Q: The target is UPF0122 protein E7606_02690 from an Oscillospiraceae bacterium.

Target sequence: MFEKDVKELSLLLDFYGELLSERKQSVLALYYNEDFSLAEIADEIGISRQGARELIKKAEEELRHFEEKLGLVERFEEAKHRIATIRTLGEEKSLPRELTAEIEALAALFK

Starting nanobody, numbered sequentially along the chain: QVQLQESGGGLVQAGGSLRLSCAASGNISSIGLVGWYRQAPGKEREFVAAISSAGRTVYADSVKGRFTISRDNAKNTVYLQMNSLKPEDTAVYYCASGNPYYWGQGTQVTVSS

Here is the predicted structure of the unmutated complex.
């Protein structure tokens, strides 16, 4: 039995989910988005519990491989960090209201 | 909304080459990660290659070394150069970008032996 990491996997699926086969996409959605157990997934798609476990594991390995090669999650997290730094500096430097508003609008895109 | 149009498919002999194009229209700011996929009759859609806006790439093992994905940002177009084609590469090829994903009609590639 393995634990679910909803936050990390959700982001990987947002960036790379379409690169997976449809069957792998479905299994991960059932497991992480719909909170199905392995037994429920096995029943839904007509395979064994061990088969469902292996399919999830393989799908997760593929998502991590895509991130290793493409780096989109890392880039997204770096952008969030830089925006947070800009917000702090903007407050410290008492930036004009118009500039502060644009910084806040940009930050909102990364919530 | 972004519309993607595939082109460049056709009939080619084994060992030959084709260059597919995926041209984007609509809002240019939504073109980021672009992927090529293929689907042969009676089979699941298969990932082929993807390229990020930064130019980083990933390939399916079945095409690595034979296919090259590239992008021309000035033309808002992604290319798939397919060399050393095999009959097993016969499929409808699709490109897709962004979220939500849009799937066009695809372009047929037929590799004769």
């Amino acid at each position: 039995m393995f634990e679910k990491d909803v936050k990390e996997l959700s982001l990987l699926l947002d960036f790379y989910g379409e690169l997976l086969s449809e069957r792998k996409q479905s299994v991960l959605a059932l497991y992480y988005n719909e909170d199905f157990s392995l037994a429920e997934i096995a029943d839904e798609i007509g395979i064994s519990r061990q088969g469902a476990r292996e399919l999830i594991k393989k799908a997760e390995e593929e998502l991590r491989h895509f991130e290793e090669k493409l780096g989109l999650v890392e880039r997204f997290e770096e952008a969030k960090h830089r925006i947070a730094t800009i917000r702090t500096l903007g407050e410290e430097k008492s930036l004009p209201r118009e500039l502060t508003a644009e910084i806040e609008a940009l930050a909102a895109l990364f919530k | 909304q972004v519309q993607l149009q595939e082109s460049g498919g056709g009939l080619v002999q084994a060992g030959g080459s084709l260059r597919l194009s995926c041209a984007a229209s609509g809002n240019i700011s939504s073109i980021g990660l672009v992927g090529w996929y293929r689907q042969a009759p009676g089979k699941e859609r298969e990932f082929v290659a993807a390229i990020s806006s930064a130019g980083r790439t990933v390939y399916a093992d079945s095409v690595k070394g034979r296919f090259t994905i590239s992008r021309d940002n000035a033309k808002n177009t992604v290319y798939l150069q397919m060399n050393s084609l095999k009959p097993e590469d016969t499929a409808v090829y699709y490109c897709a970008s962004g979220n939500p994903y849009y799937w066009g009609q695809g372009t047929q590639v037929t590799v004769s032996s």

A: All structures and binding changes here are computed by a model that judges each variant's interface, not measured.

Q: What do R56M and V58L, in the binder's CDR2, do?

A: The variant comes out far behind in the prediction. In the starting design, R56 hydrogen-bonds to the backbone of target E68 and K69 and rests on L70, while V58 lies against F66, K69 and L70. The model cannot place the variant reliably, so neither substitution can be singled out. The starting design remains the template, the best design so far.

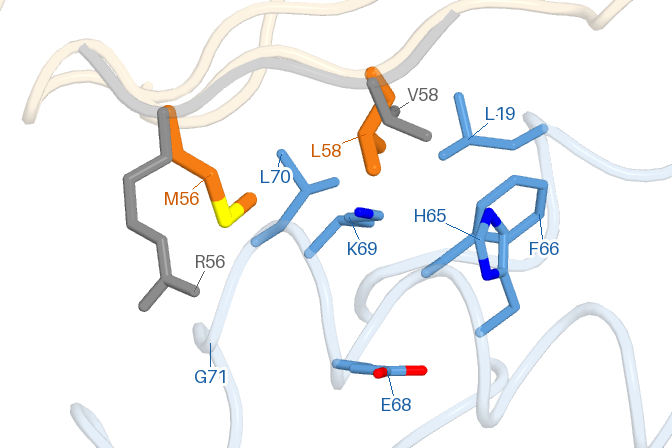
R56M and V58L are laid onto the earlier pose near target F66, K69 and L70, with old side chains gray, new ones orange and target residues blue. Each close-up shows one of several predicted models, with close polar atoms joined by dashes; some don't hold up in repeat predictions, and the text doesn't count them.

Q: What about S52F and S53N, in the same loop?

A: This is expected to be a much weaker binder and is dropped. Binder S52 grazes target L72, and S53 hydrogen-bonds to R75. A phenyl ring may be too large for position 52, but without a trustworthy pose that is only an inference.

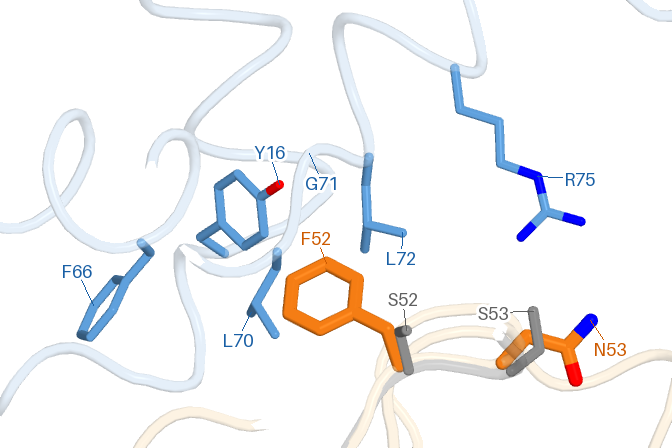
S52F and S53N are overlaid on the earlier pose beside target L70, L72 and R75.

Q: And R56S with Y101I, in CDR3?

A: The pair is predicted to be neutral, so the template stays. Serine gives up the arginine's backbone hydrogen bonds but still touches target L70, and I101 meets target E18 as the tyrosine does. Those bonds appear dispensable.

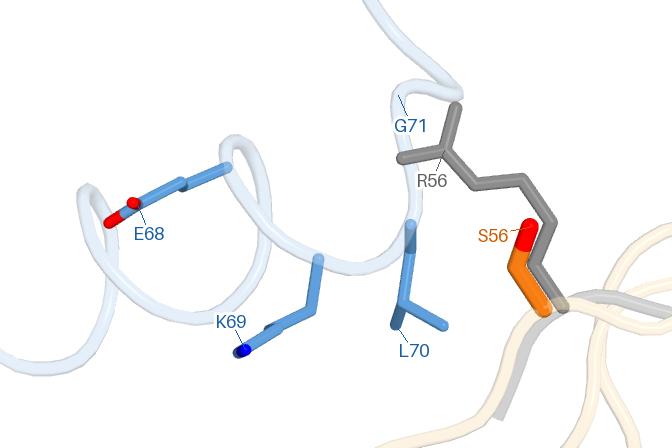
R56S is shown with target E68, K69 and L70.

Q: How does S52T fare alongside S53N?

A: It comes out ahead in the prediction, and both substitutions enter the template. Where serine only skims target L72, T52 sits against L70 and L72. N53 lacks the old bond to target R75, while binder L33 gains contact with target L19. Threonine's extra methyl group plausibly fills a small hydrophobic gap. Since the S52F variant also carries S53N, the difference between the two lies with position 52.

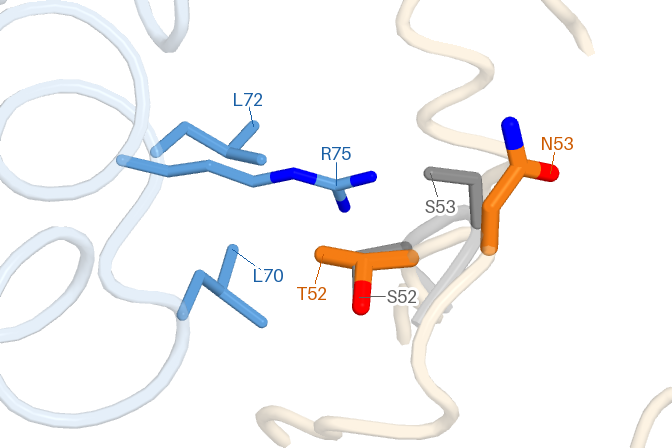
S52T and S53N appear beside target L70, L72 and R75.

Q: What happens with R56N and, in CDR3, S97H?

A: The variant is more likely to bind, by the model, and becomes the template. R56 by now only leans on target L70; the shorter asparagine keeps that contact and adds a hydrogen bond to the L70 backbone. Neither residue at 97 holds a steady target contact. The new bond may help, though an indirect effect of H97 is also possible.

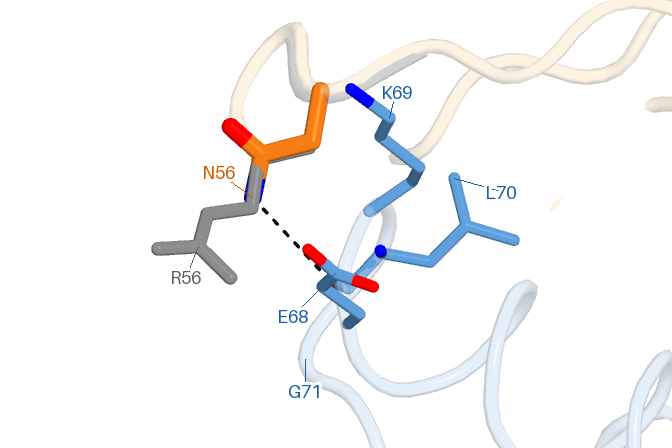
R56N is drawn near target K69, L70 and G71.

Q: What of G32I, in CDR1, with Y101G?

A: Together they are predicted to be beneficial, and both are carried forward. Glycine hardly reaches target L72, whereas isoleucine lays a hydrophobic side chain against it. Binder N53 also gains a hydrogen bond to target R75. Position 101 has no stable contact on either side of this change, so better coverage of L72 is a likely, though unisolated, reason.

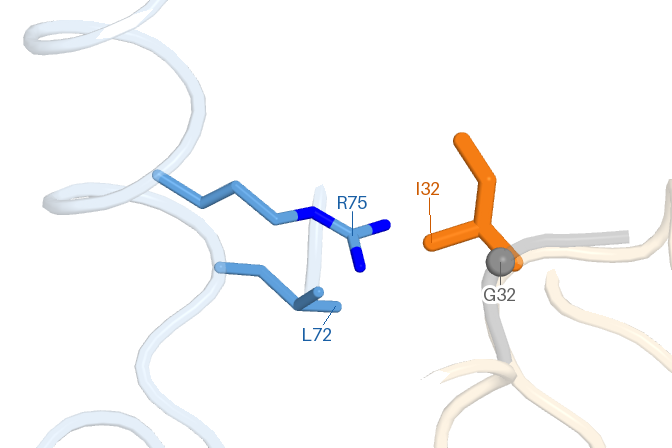
G32I is shown with target L72 and R75.

Q: How about I28L in CDR1 and N99G in CDR3?

A: Predicted binding is essentially unchanged, and so is the template. Position 28 makes no lasting target contact with either side chain, and position 99 only brushes target E18 in both forms.

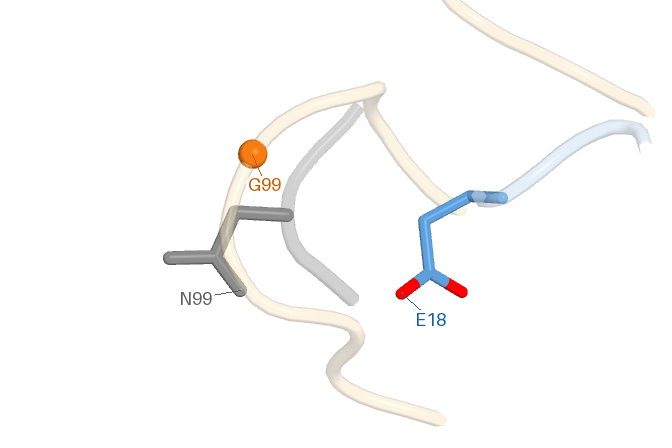
N99G appears next to target E18.

Q: And I32L with H97Q?

A: They come out level in the prediction and are not kept. L32 retains target L72 and also reaches F15, but Q97 loses histidine's faint touch on target E18, and binder A50 leaves target L19. The gains and losses may cancel, and either aliphatic side chain seems acceptable at 32.

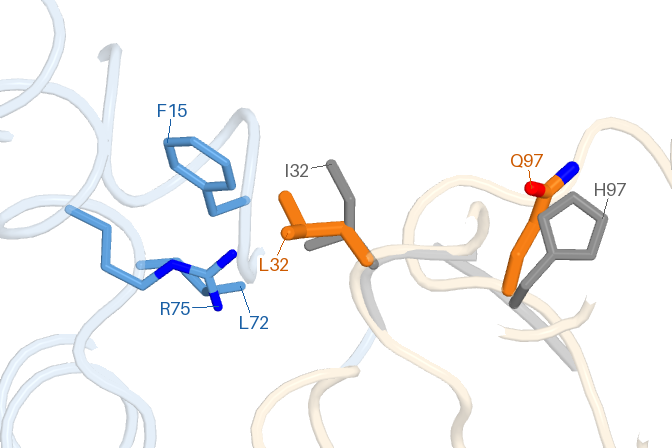
I32L and H97Q are shown with target F15, L72 and R75.

Q: What does I28L do when paired with G98R, in CDR3?

A: The variant is about as likely to bind as the template, by the model, and is set aside. Glycine only grazes target E18, while R98 forms a salt bridge with D14, hydrogen-bonds to its backbone and lies against F15. Meanwhile binder I32 trades target L72 for F15, and position 28 stays unengaged. Losing that L72 contact, or desolvating the charges, may offset the new interactions.

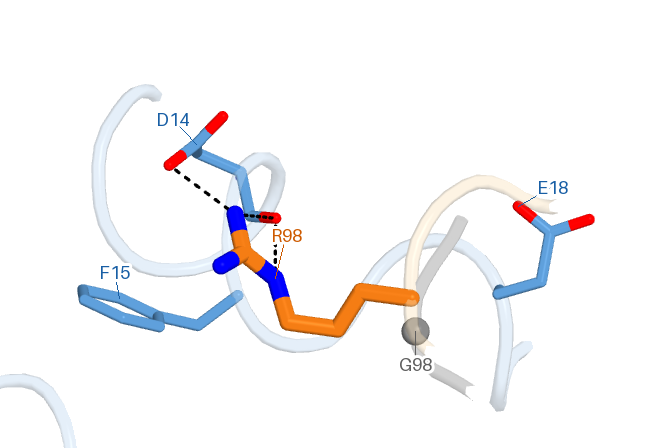
G98R is drawn with target D14, F15 and E18.

Q: What follows from L33V, in CDR1, and N56T?

A: They are predicted to be strongly deleterious, so the template stands. L33 rests against target L72, which the shorter valine scarcely reaches. T56 keeps the contact with target L70 and makes a backbone hydrogen bond there that N56 lacks in the current template. Lost reach at 33 therefore looks the likelier cause.

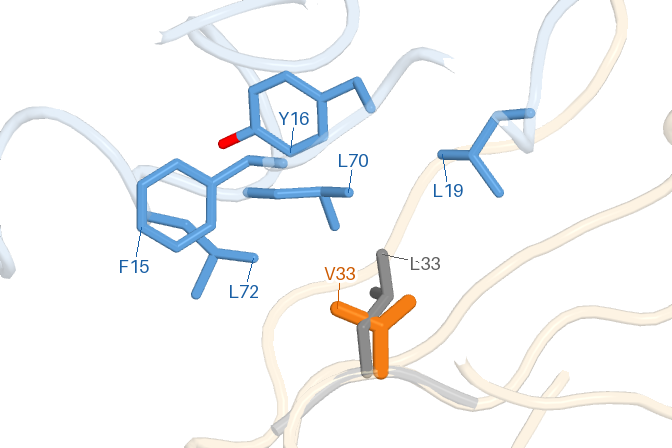
L33V is shown among target Y16, L19, L70 and L72.

Q: How do T52L and, in CDR3, P100A compare?

A: This variant comes out behind in the prediction and is discarded. L52 touches target L70 and L72 just as threonine does, but binder L33 loses L72, perhaps displaced by the larger neighbor. Alanine also gives up proline's contact with target E18, so either substitution could contribute.

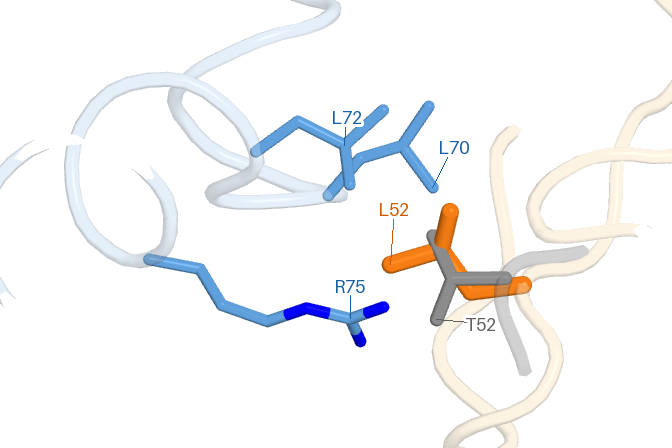
T52L appears beside target L70, L72 and R75.

Q: And T52L with L33F?

A: A much weaker binder is expected, and neither is adopted. L52 again meets target L70 and L72, but F33 lies on L19 instead of L72. Binder Y37 and A50 both lose L19, suggesting that the ring disturbs the surrounding fit. A new hydrogen bond from binder N56 to the target K69 backbone does not compensate.

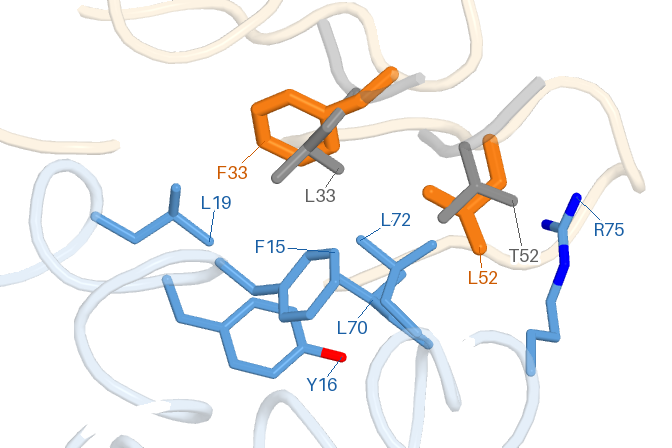
L33F and T52L are drawn with target Y16, L19, L70 and L72.

Q: What about L33K with H97F?

A: By the model, the variant is less likely to bind, leaving the template in place. K33 keeps leucine's contact with target L72, adding a salt bridge to E18 and a hydrogen bond to the F15 backbone. F97 loses histidine's marginal E18 contact, and binder A50 parts from target L19. Placing a charge among hydrophobic residues may cost more than the new bonds return.

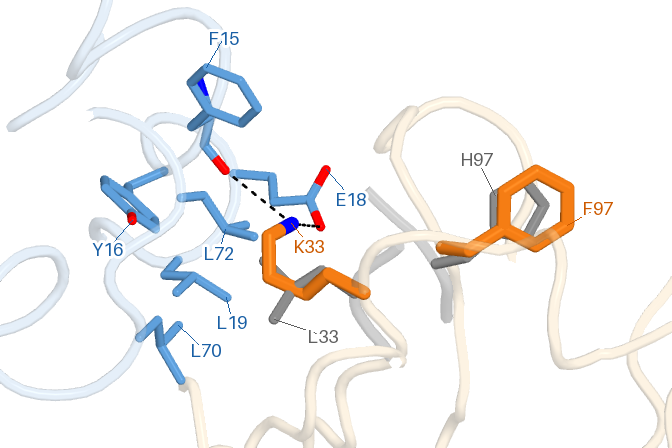
L33K and H97F are shown with target F15, E18, L19 and L72.

Q: What if N53S and N56R restore two starting residues?

A: The change is predicted to be neutral, and the template keeps both asparagines. Serine bonds to target R75 as N53 does. R56 retains target L70 and regains its bonds to the E68 and K69 backbone, again with no evident benefit. Neither asparagine seems essential here.

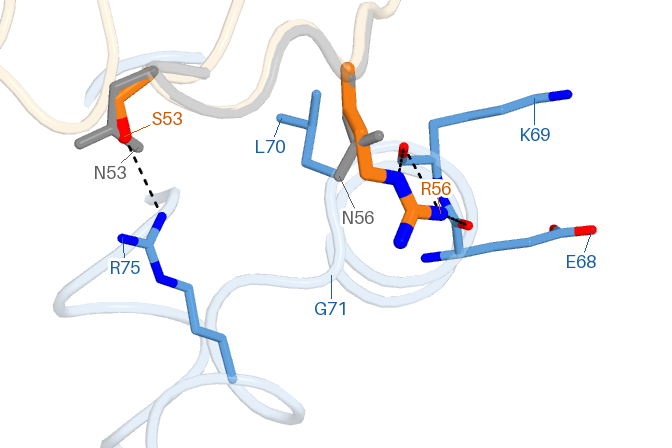
N53S and N56R appear with target E68, K69, L70 and R75.

Q: How do H97S and P100S fare?

A: The prediction puts them even with the template, which is retained. Position 97 still just skims target E18, and S100 replaces proline's packing on E18 with a hydrogen bond from its own backbone. Binder N99 gains bonds to the backbone of target L13, D14 and E18, while binder A50 loses target L19. The added bonds may do little more than replace bonds to water.

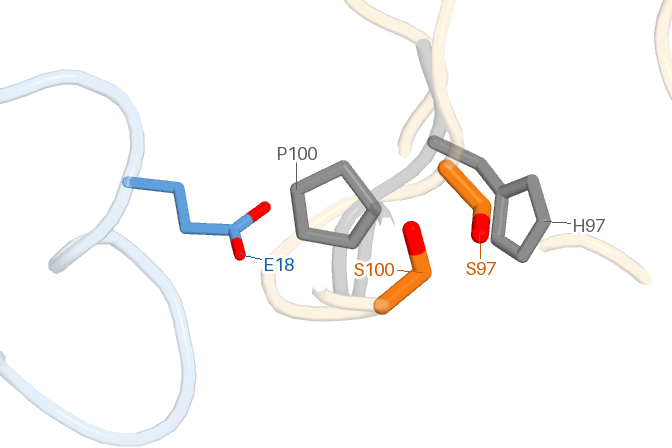
H97S and P100S are drawn near target E18.

Q: And T52Y with P100H?

A: The pair falls far behind in the prediction and is not taken up. In the template, T52 nestles against target L70 and L72, and P100 against E18. The variant has no dependable pose, so its contacts cannot explain the result, although it echoes the earlier aromatic substitution at 52.

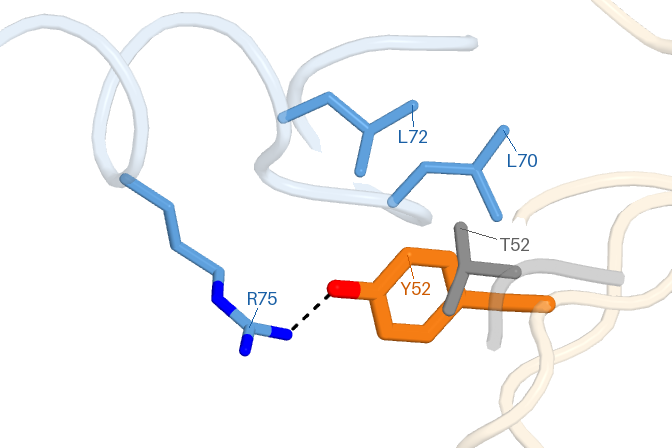
T52Y is shown with target L70, L72 and R75.

Q: Which design is best overall?

A: The template carrying G32I, S52T, S53N, R56N, S97H and Y101G. It is expected to be a far stronger binder than the start, and its interface is modelled with confidence.

Final sequence: QVQLQESGGGLVQAGGSLRLSCAASGNISSIILVGWYRQAPGKEREFVAAITNAGNTVYADSVKGRFTISRDNAKNTVYLQMNSLKPEDTAVYYCAHGNPGYWGQGTQVTVSS

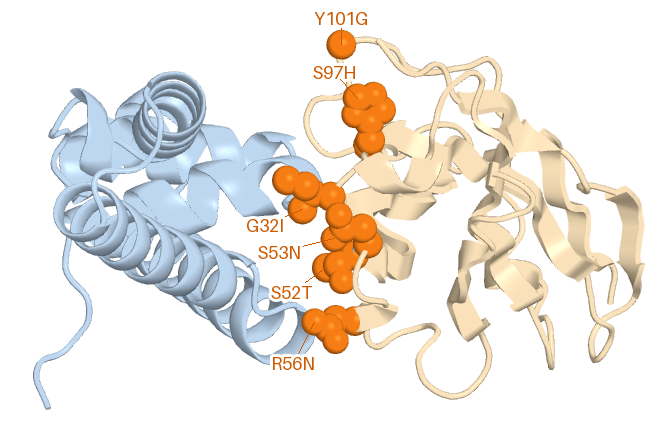
The whole final complex shows the target in pale blue and the binder in pale orange, with side chains that differ from the start as orange spheres.

Q: What does this target want from a binder?

A: The predictions favor a close hydrophobic fit over the target's helical residues L19, F66, L70 and L72. Binder I32, L33 and T52 gather around L72, while T52, N56 and V58 cover L70. Framework Y37 and F47 join A50 on L19, and F47 and V58 meet F66. Among the target's charged residues, R75 bonds to binder N53, and E18 lies against Y37 and P100.

The model prefers isoleucine or leucine at 32, leucine at 33 and compact threonine at 52. It accepts serine or asparagine at 53, and several polar residues at 56. Valine is the cautious choice at 58.

Variants with leucine or an aromatic ring at 52, or with valine, phenylalanine or lysine at 33, are all predicted to be weaker, although each carries a second substitution. Extra hydrogen bonds and salt bridges from CDR3 bring no predicted gain in variants that also lose a contact with target L19 or L72, so the predictions favor preserving that packing first.